The target is nitrilotriacetate monooxygenase component B: MDTIDTLALQAINAENPREIRNLLGQFATGVTVITTRGKDGRKIGMTANSFSSLSLDPPLILWSLSKTAPSLPDFVEAKYFAIHMLAQEHHQLSGHFARGAEDKFAGIAHQQCNAGVPILSDALATLVCRNVNQYEGGDHLIFIGQIEQYQQRQGEPLVFHAGKYRIAAEHPELAH

The starting design is a 63-residue minibinder: GYYSLDELQGELDKQLDAMSPEERKRYRAFLKKSDALFDRLFRGEDPDEVIEEIRELNRKFRQ

Computed backbone of the complex, before any changes:
Amino acid sequence: MDTIDTLALQAINAENPREIRNLLGQFATGVTVITTRGKDGRKIGMTANSFSSLSLDPPLILWSLSKTAPSLPDFVEAKYFAIHMLAQEHHQLSGHFARGAEDKFAGIAHQQCNAGVPILSDALATLVCRNVNQYEGGDHLIFIGQIEQYQQRQGEPLVFHAGKYRIAAEHPELAH
Amino acid sequence: GYYSLDELQGELDKQLDAMSPEERKRYRAFLKKSDALFDRLFRGEDPDEVIEEIRELNRKFRQ
């Protein structure tokens, strides 16, 4: 039997990074702000949607960062970082930490954990992680963190999908 | 909405999306050098020195 030619598969075009990014954007994610301290004591933070759970025992997460990011070597050297899962009302905070700025923490309410990592106020959840390993992944570096402390509150997540901020809703067949 | 994928990527990453063939060649050369430095780092070779080379490589690329 001949192979059926009804599939719409097409070869990936590595020369079109915007097409690849748009394709990957079909997968909805939460949004995080990830913070640390540089060796010089500078506060560092940036928005990322590459966060994923990894392991329950030990309790591990992963995220990735572009090798071109100015903060990349700071995250490589950092002993700890914090993951802030953003709530649906945090779309402007997300945009703020996604943009380049000399001091992203000016005007942003924050404290610090015992390890000195900036902890943002009012995140849906915050994970304080030990930076335990890194792996290469093409034009990104993968960071593995072991969760050591956390806090969380009730609320609804900020969602990112198809290049847009979204909110979560219960599936209508499961809602009453 | 008024937010976009570009807003999540930072300023330099937006510029990388619009690369000419010459800029793309420069980017791939950067990645090759970056990969070599991370290979050294992950083997434990002079970590403070290698991290400084990574900072310098990144800084030069972004100029």

The site combines charged target residues, including E15, R21, K67 and E136, with a nonpolar patch around P73, V76 and L141. The binder meets it with an N-terminal loop and three helices. All structures and binding outcomes here are computed predictions, and none comes from an assay. Each round makes replacements in the best design so far, called the parent.

Q: Round 1 makes D6E in the binder's loop, where D6 has no steady contact with the target. What happens?

A: The variant is expected to bind about as well as the parent, which is kept. E6 lies against target R21 and forms a salt bridge with it. An ion pair on a flexible loop may only just repay the cost of holding it in place.

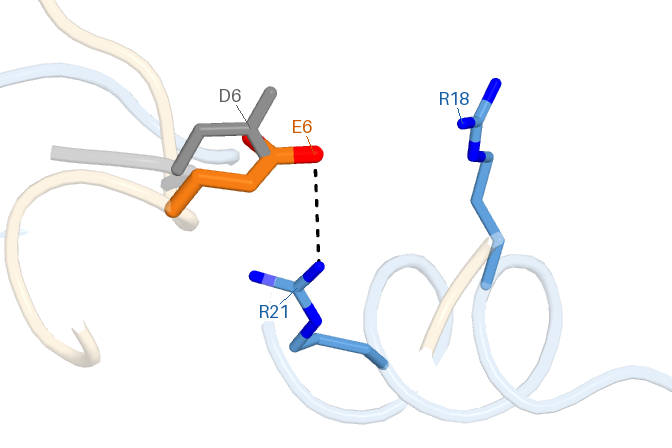
D6E near target R18 and R21, with the old side chain gray, the new one orange and target residues blue. These views use one predicted model apiece and draw its polar contacts as dashes; only those that persist from model to model count as bonds in the text.

Q: Round 2 makes F38L and D39E in helix 2. Binder F38 rests against target K67, L72, V76, E136 and L141, while D39 sits near the like charge of target E136. How does the pair fare?

A: Predicted binding is essentially unchanged, and the parent stays. The binder shifts, L38 keeps contact with target K67 and L141, and E39 grazes target E136. Binder D13 gains a salt bridge to target R21, so gains and losses may cancel.

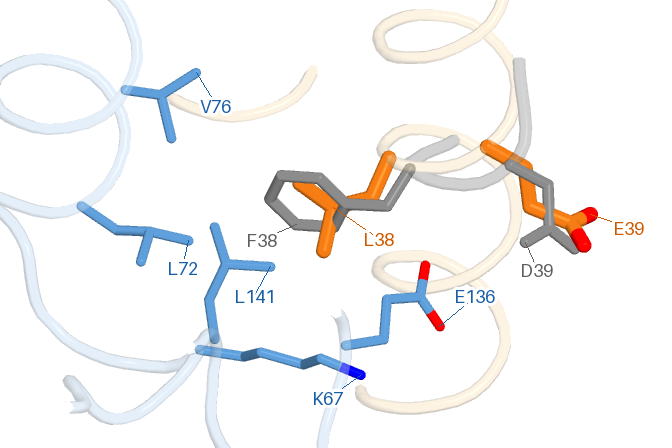
F38L and D39E with target K67, L72, V76, E136 and L141.

Q: Round 3 makes L8E in the loop and L41Y in helix 2. Binder L8 lies against target T47 and F160, and L41 just reaches target V76. What follows?

A: This design is expected to be a stronger binder and becomes the parent. In a shifted pose, E8 brushes target P70, A98, R99 and G100, Y41 settles against target V76, and binder Y3 gains contact with target R21, N22 and G25. The larger ring may cover the valine better, and glutamate may favor another loop position, but their contributions cannot be separated.

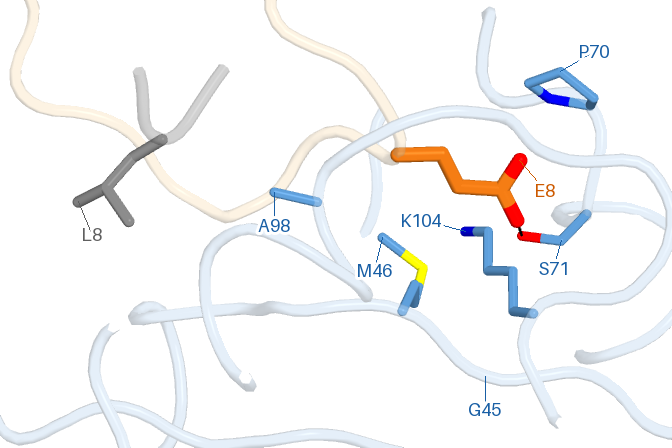
L8E, with the old binder overlaid on the new pose, near target M46, P70, S71, A98 and K104.

Q: Round 4 makes E8Q, removing the charge from a loop residue that lightly touches target P70, A98, R99 and G100. What is the effect?

A: The variant is expected to be a comparable binder, so E8 stays. Q8 skims target A98 and G100, and the result suggests that a negative charge is not essential here.

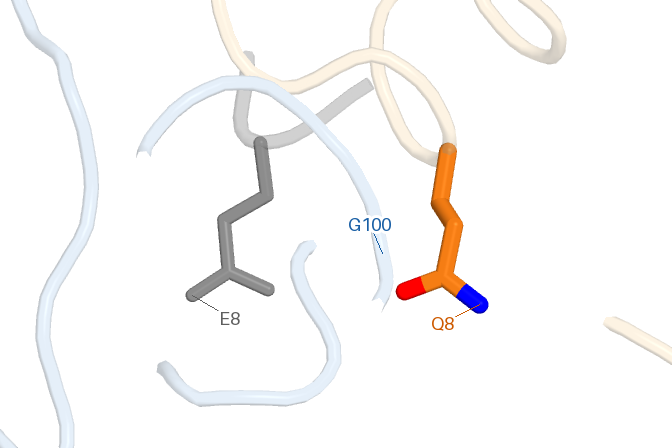
E8Q near target G100, with the old binder overlaid on the new pose.

Q: Round 5 makes D6N. In this parent, the loop's D6 only brushes target M46, T47 and L65. How does the amide compare?

A: No real change in binding is predicted, and the parent is retained. N6 rests against target M46, while binder Y3 loses contact with target R21, N22 and G25. The loop seems to trade one contact for another.

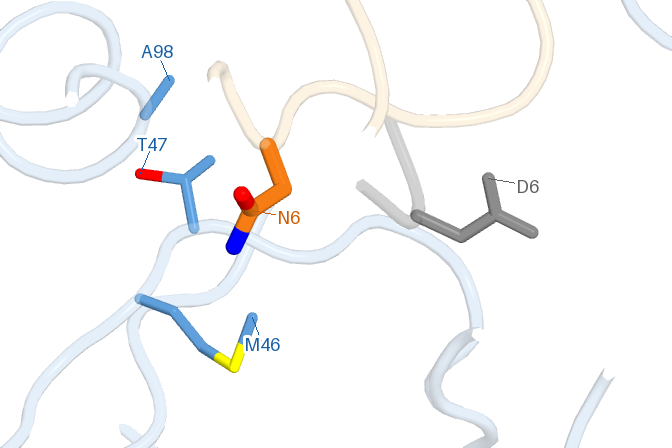
D6N near target M46, T47 and A98, with the old binder overlaid on the new pose.

Q: Round 6 makes L5Q and Q9I in the loop. Binder L5 nestles against target V31, T47, A48, N49 and F160, and Q9 grazes target A98. What happens?

A: The design is expected to bind much like the parent, which stays. Q5 has no steady contact, I9 still only grazes target A98, and binder Y3 loses some contacts. The leucine's apparently snug fit may be just one of several arrangements open to the loop.

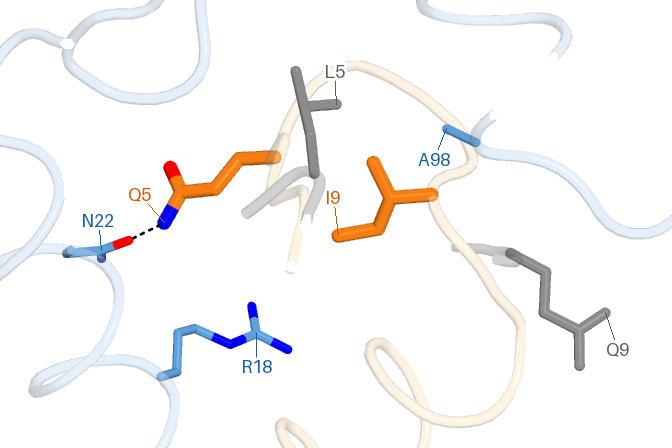
L5Q and Q9I near target R18, N22 and A98, with the old binder overlaid on the new pose.

Q: Round 7 makes D35S in helix 2. Binder D35 forms a salt bridge with target K67 and sits close to the like charge of target E136. How does serine fare?

A: The variant is expected to be a stronger binder, and S35 is carried forward. It gives up the salt bridge and hydrogen-bonds to target E136. Turning a repulsion into a hydrogen bond probably outweighs the lost ion pair, and here the credit belongs to a single replacement.

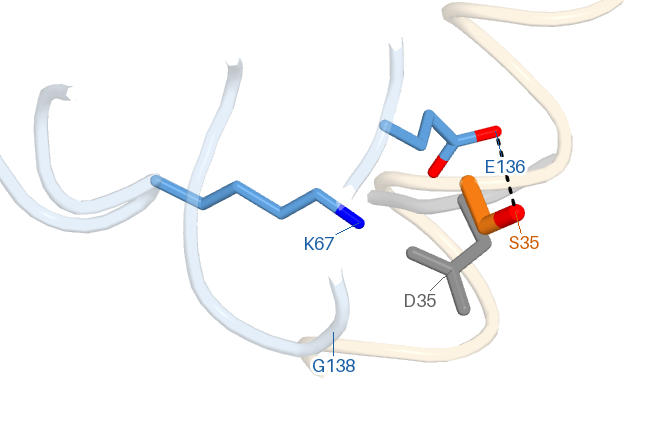
D35S with target K67, E136 and G138.

Q: Round 8 makes L5Y in the loop and R62N in helix 3. Binder L5 contacts target T47, N49 and F160, while R62 lies against target P70 and hydrogen-bonds to the backbone of target T68. What results?

A: Predicted binding stays level, and neither replacement is kept. Y5 finds no steady partner, again suggesting that this position contributes little. N62 loses the proline contact but preserves the backbone hydrogen bond, which may be all that is needed there.

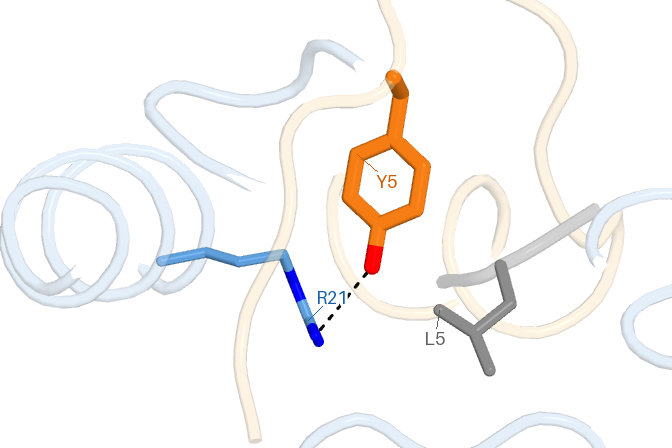
L5Y near target R21, with the old binder overlaid on the new pose.

Q: Round 9 makes E8L in the loop and S35D in helix 2, restoring two starting residues. Binder E8 brushes target A98 and R99, and S35 hydrogen-bonds to target E136. What is the effect?

A: This design is expected to be a weaker binder, so the parent stands. The pose shifts and L8 meets target Y165. D35 regains both its salt bridge to target K67 and its closeness to target E136. Round 7 points to that repulsion as a likely cause, though L8 may contribute.

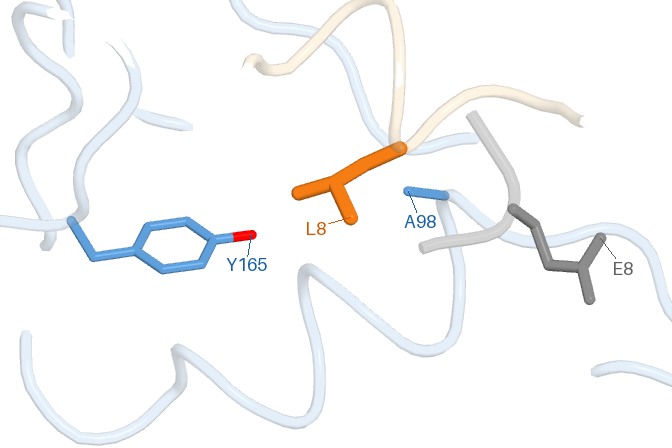
E8L near target A98 and Y165, with the old binder overlaid on the new pose.

Q: Round 10 makes L12M and D13Q in helix 1. Binder L12 lightly touches target T68, and D13 lies against target R21. How does the pair compare?

A: The result is expected to be a stronger binder and becomes the parent. M12 and Q13 touch the same target residues in much the same way as before, so the contacts do not explain the gain or show which replacement supplies it.

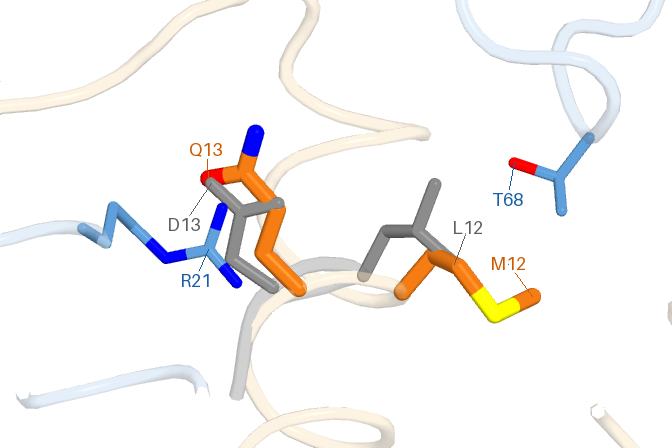
L12M and D13Q with target R21 and T68.

Q: Round 11 makes Q9D in the loop and F38L in helix 2. Binder Q9 contacts target T68 and A69, hydrogen-bonding to the former, and F38 rests on target L72, V76 and L141. What follows?

A: A stronger binder is expected, and both replacements are carried forward. D9 lies against target R99, and its backbone hydrogen-bonds to that of target A98. L38 contacts target K67 and L141, while binder F42 and I54 gain contact with target L141 and P73, respectively. Aspartate may suit the neighboring arginine, and leucine may let the helices settle. F38L brought no gain alongside D39E in round 2, which hints at a role for D9 without proving it.

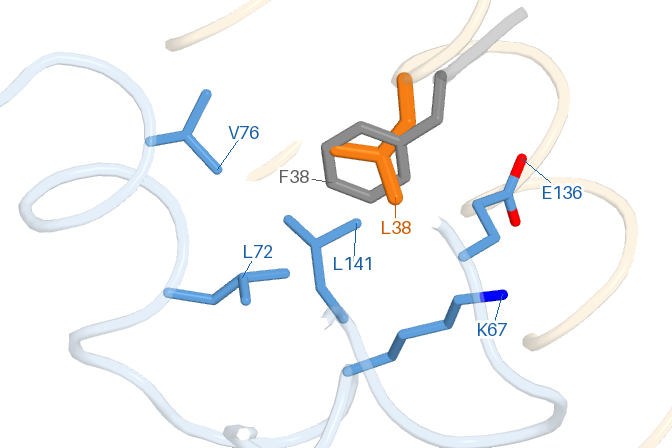
F38L with target K67, L72, V76, E136 and L141.

Q: Round 12 makes I51M and R55Q in helix 3. Binder I51 lies against target P73, V76 and E77. R55 contacts target P73 and forms a salt bridge with target D74, near the like charge of target R42. What happens?

A: The variant is expected to be a weaker binder and is set aside. M51 keeps the isoleucine's partners and Q55 still meets target P73, but the salt bridge disappears and binder I54 leaves that proline. The lost ion pair is a plausible cause, although a flexible methionine could also cost something.

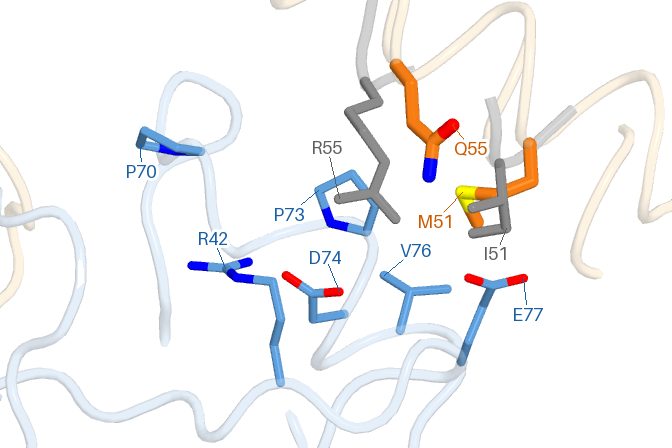
I51M and R55Q with target R42, P73, D74, V76 and E77.

Q: Round 13 makes D17E in helix 1 and Y41M in helix 2. Binder D17 contacts target R18 and forms a salt bridge with target R21, and Y41 rests on target V76. How does the design fare?

A: It is expected to be a much weaker binder, and the parent stays. E17 and M41 keep the same partners, so the contacts do not account for the large drop. The acid's length or the ring's shape may matter, but neither is tested alone.

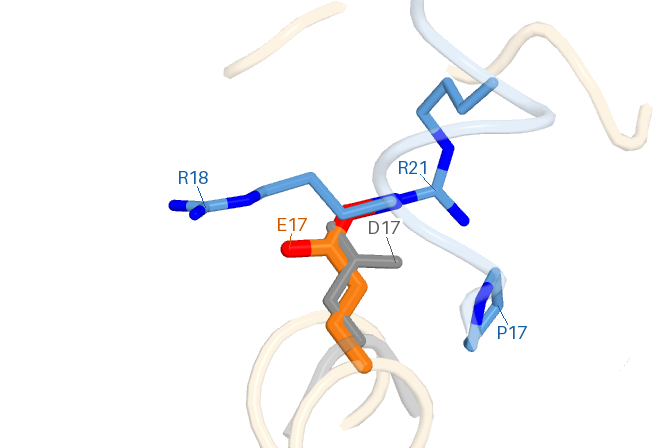
D17E with target P17, R18 and R21.

Q: Round 14 makes M12F in helix 1 and F30V in helix 2. Binder M12 grazes target T68, and F30 lies against target K67 and T68. What results?

A: Binding is expected to be about the same, leaving the parent in place. F12 skims target S66 and T68, and V30 only just reaches the latter. Binder Y27 loses its hydrogen bond to target D139, but gains elsewhere, including a salt bridge from binder R55 to target E77, may compensate.

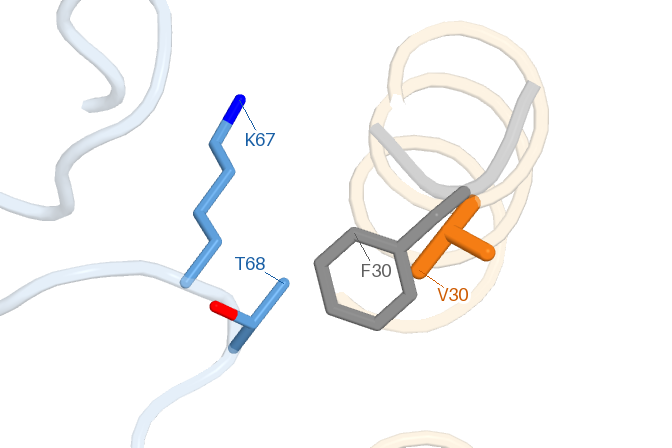
F30V with target K67 and T68.

Q: Round 15 makes D9S in the loop and S34A in helix 2. Binder D9 contacts target R99 and shares a backbone hydrogen bond with target A98, while S34 brushes target K67. What is the effect?

A: A weaker binder is expected, so neither replacement is kept. S9 has no steady contact, whereas A34 brushes the lysine as before. Release of the loop from target A98 and R99 is the likelier explanation, though an effect of S34A cannot be excluded.

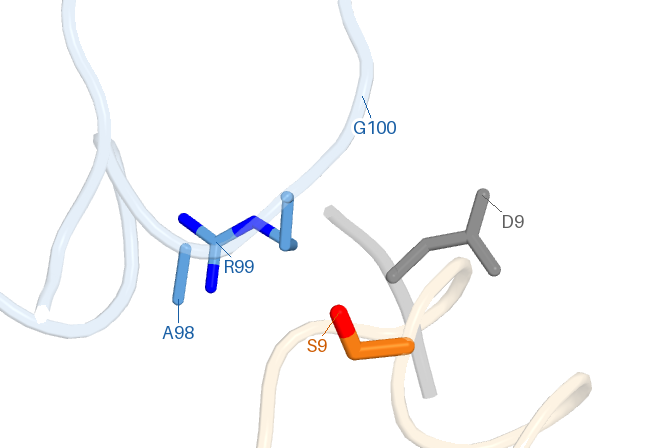
D9S with target A98, R99 and G100.

Q: Round 16 makes E8G in the loop. Binder E8 now lies against target M46 and P70, hydrogen-bonds to target S71, pairs its backbone with target G100 and forms a salt bridge with target K104. How does glycine compare?

A: The variant is expected to be a similar binder, and the parent remains. G8 makes a backbone hydrogen bond with target A98, while binder E7 takes over the contacts with target M46 and S71. The neighboring glutamate appears to cover for the missing side chain.

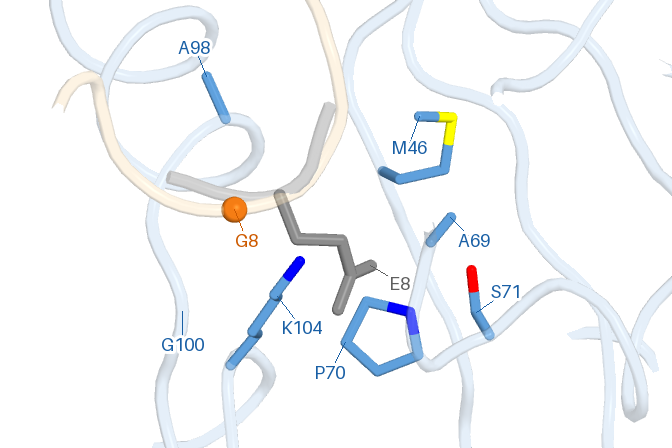
E8G with target M46, P70, S71, A98, G100 and K104.

The best design comes from round 11 and carries L8E, Q9D, L12M, D13Q, D35S, F38L and L41Y. It is expected to be a far stronger binder than the start.

Its sequence is: GYYSLDEEDGEMQKQLDAMSPEERKRYRAFLKKSSALLDRYFRGEDPDEVIEEIRELNRKFRQ

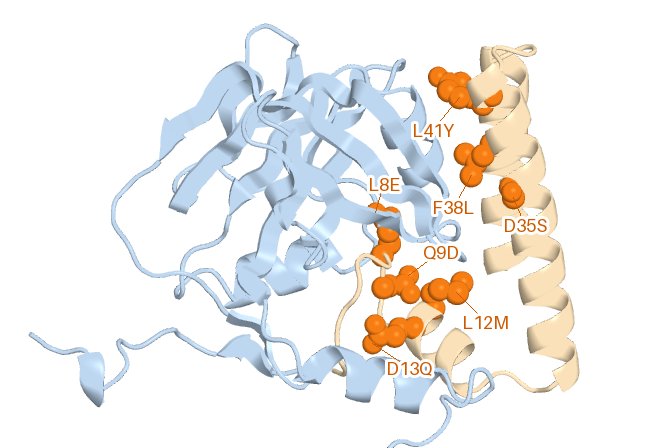
The final complex, with the target pale blue, the binder pale orange and side chains that differ from the start as orange spheres.

For this target, the predictions favor helices that cover target P73, V76 and L141 with nonpolar or aromatic side chains, here binder L38, Y41, F42, I51 and I54. The clearest preference is for small, neutral serine over aspartate at binder position 35, facing target E136. Paired replacements also favor keeping binder D9 beside target R99, D17 by target R21 and R55 by target D74, along with M12 and Q13. Binder R24 and R28 pair with target E15, and N58 hydrogen-bonds to the target's backbone, though these positions are untested.

Binder positions 5 and 6 tolerate the changes tried, and position 8 accepts glutamate, glutamine or glycine. The predictions argue against restoring D35, against I51M with R55Q, against D9S with S34A and, most strongly, against D17E with Y41M, even though that pair appears to preserve its contacts.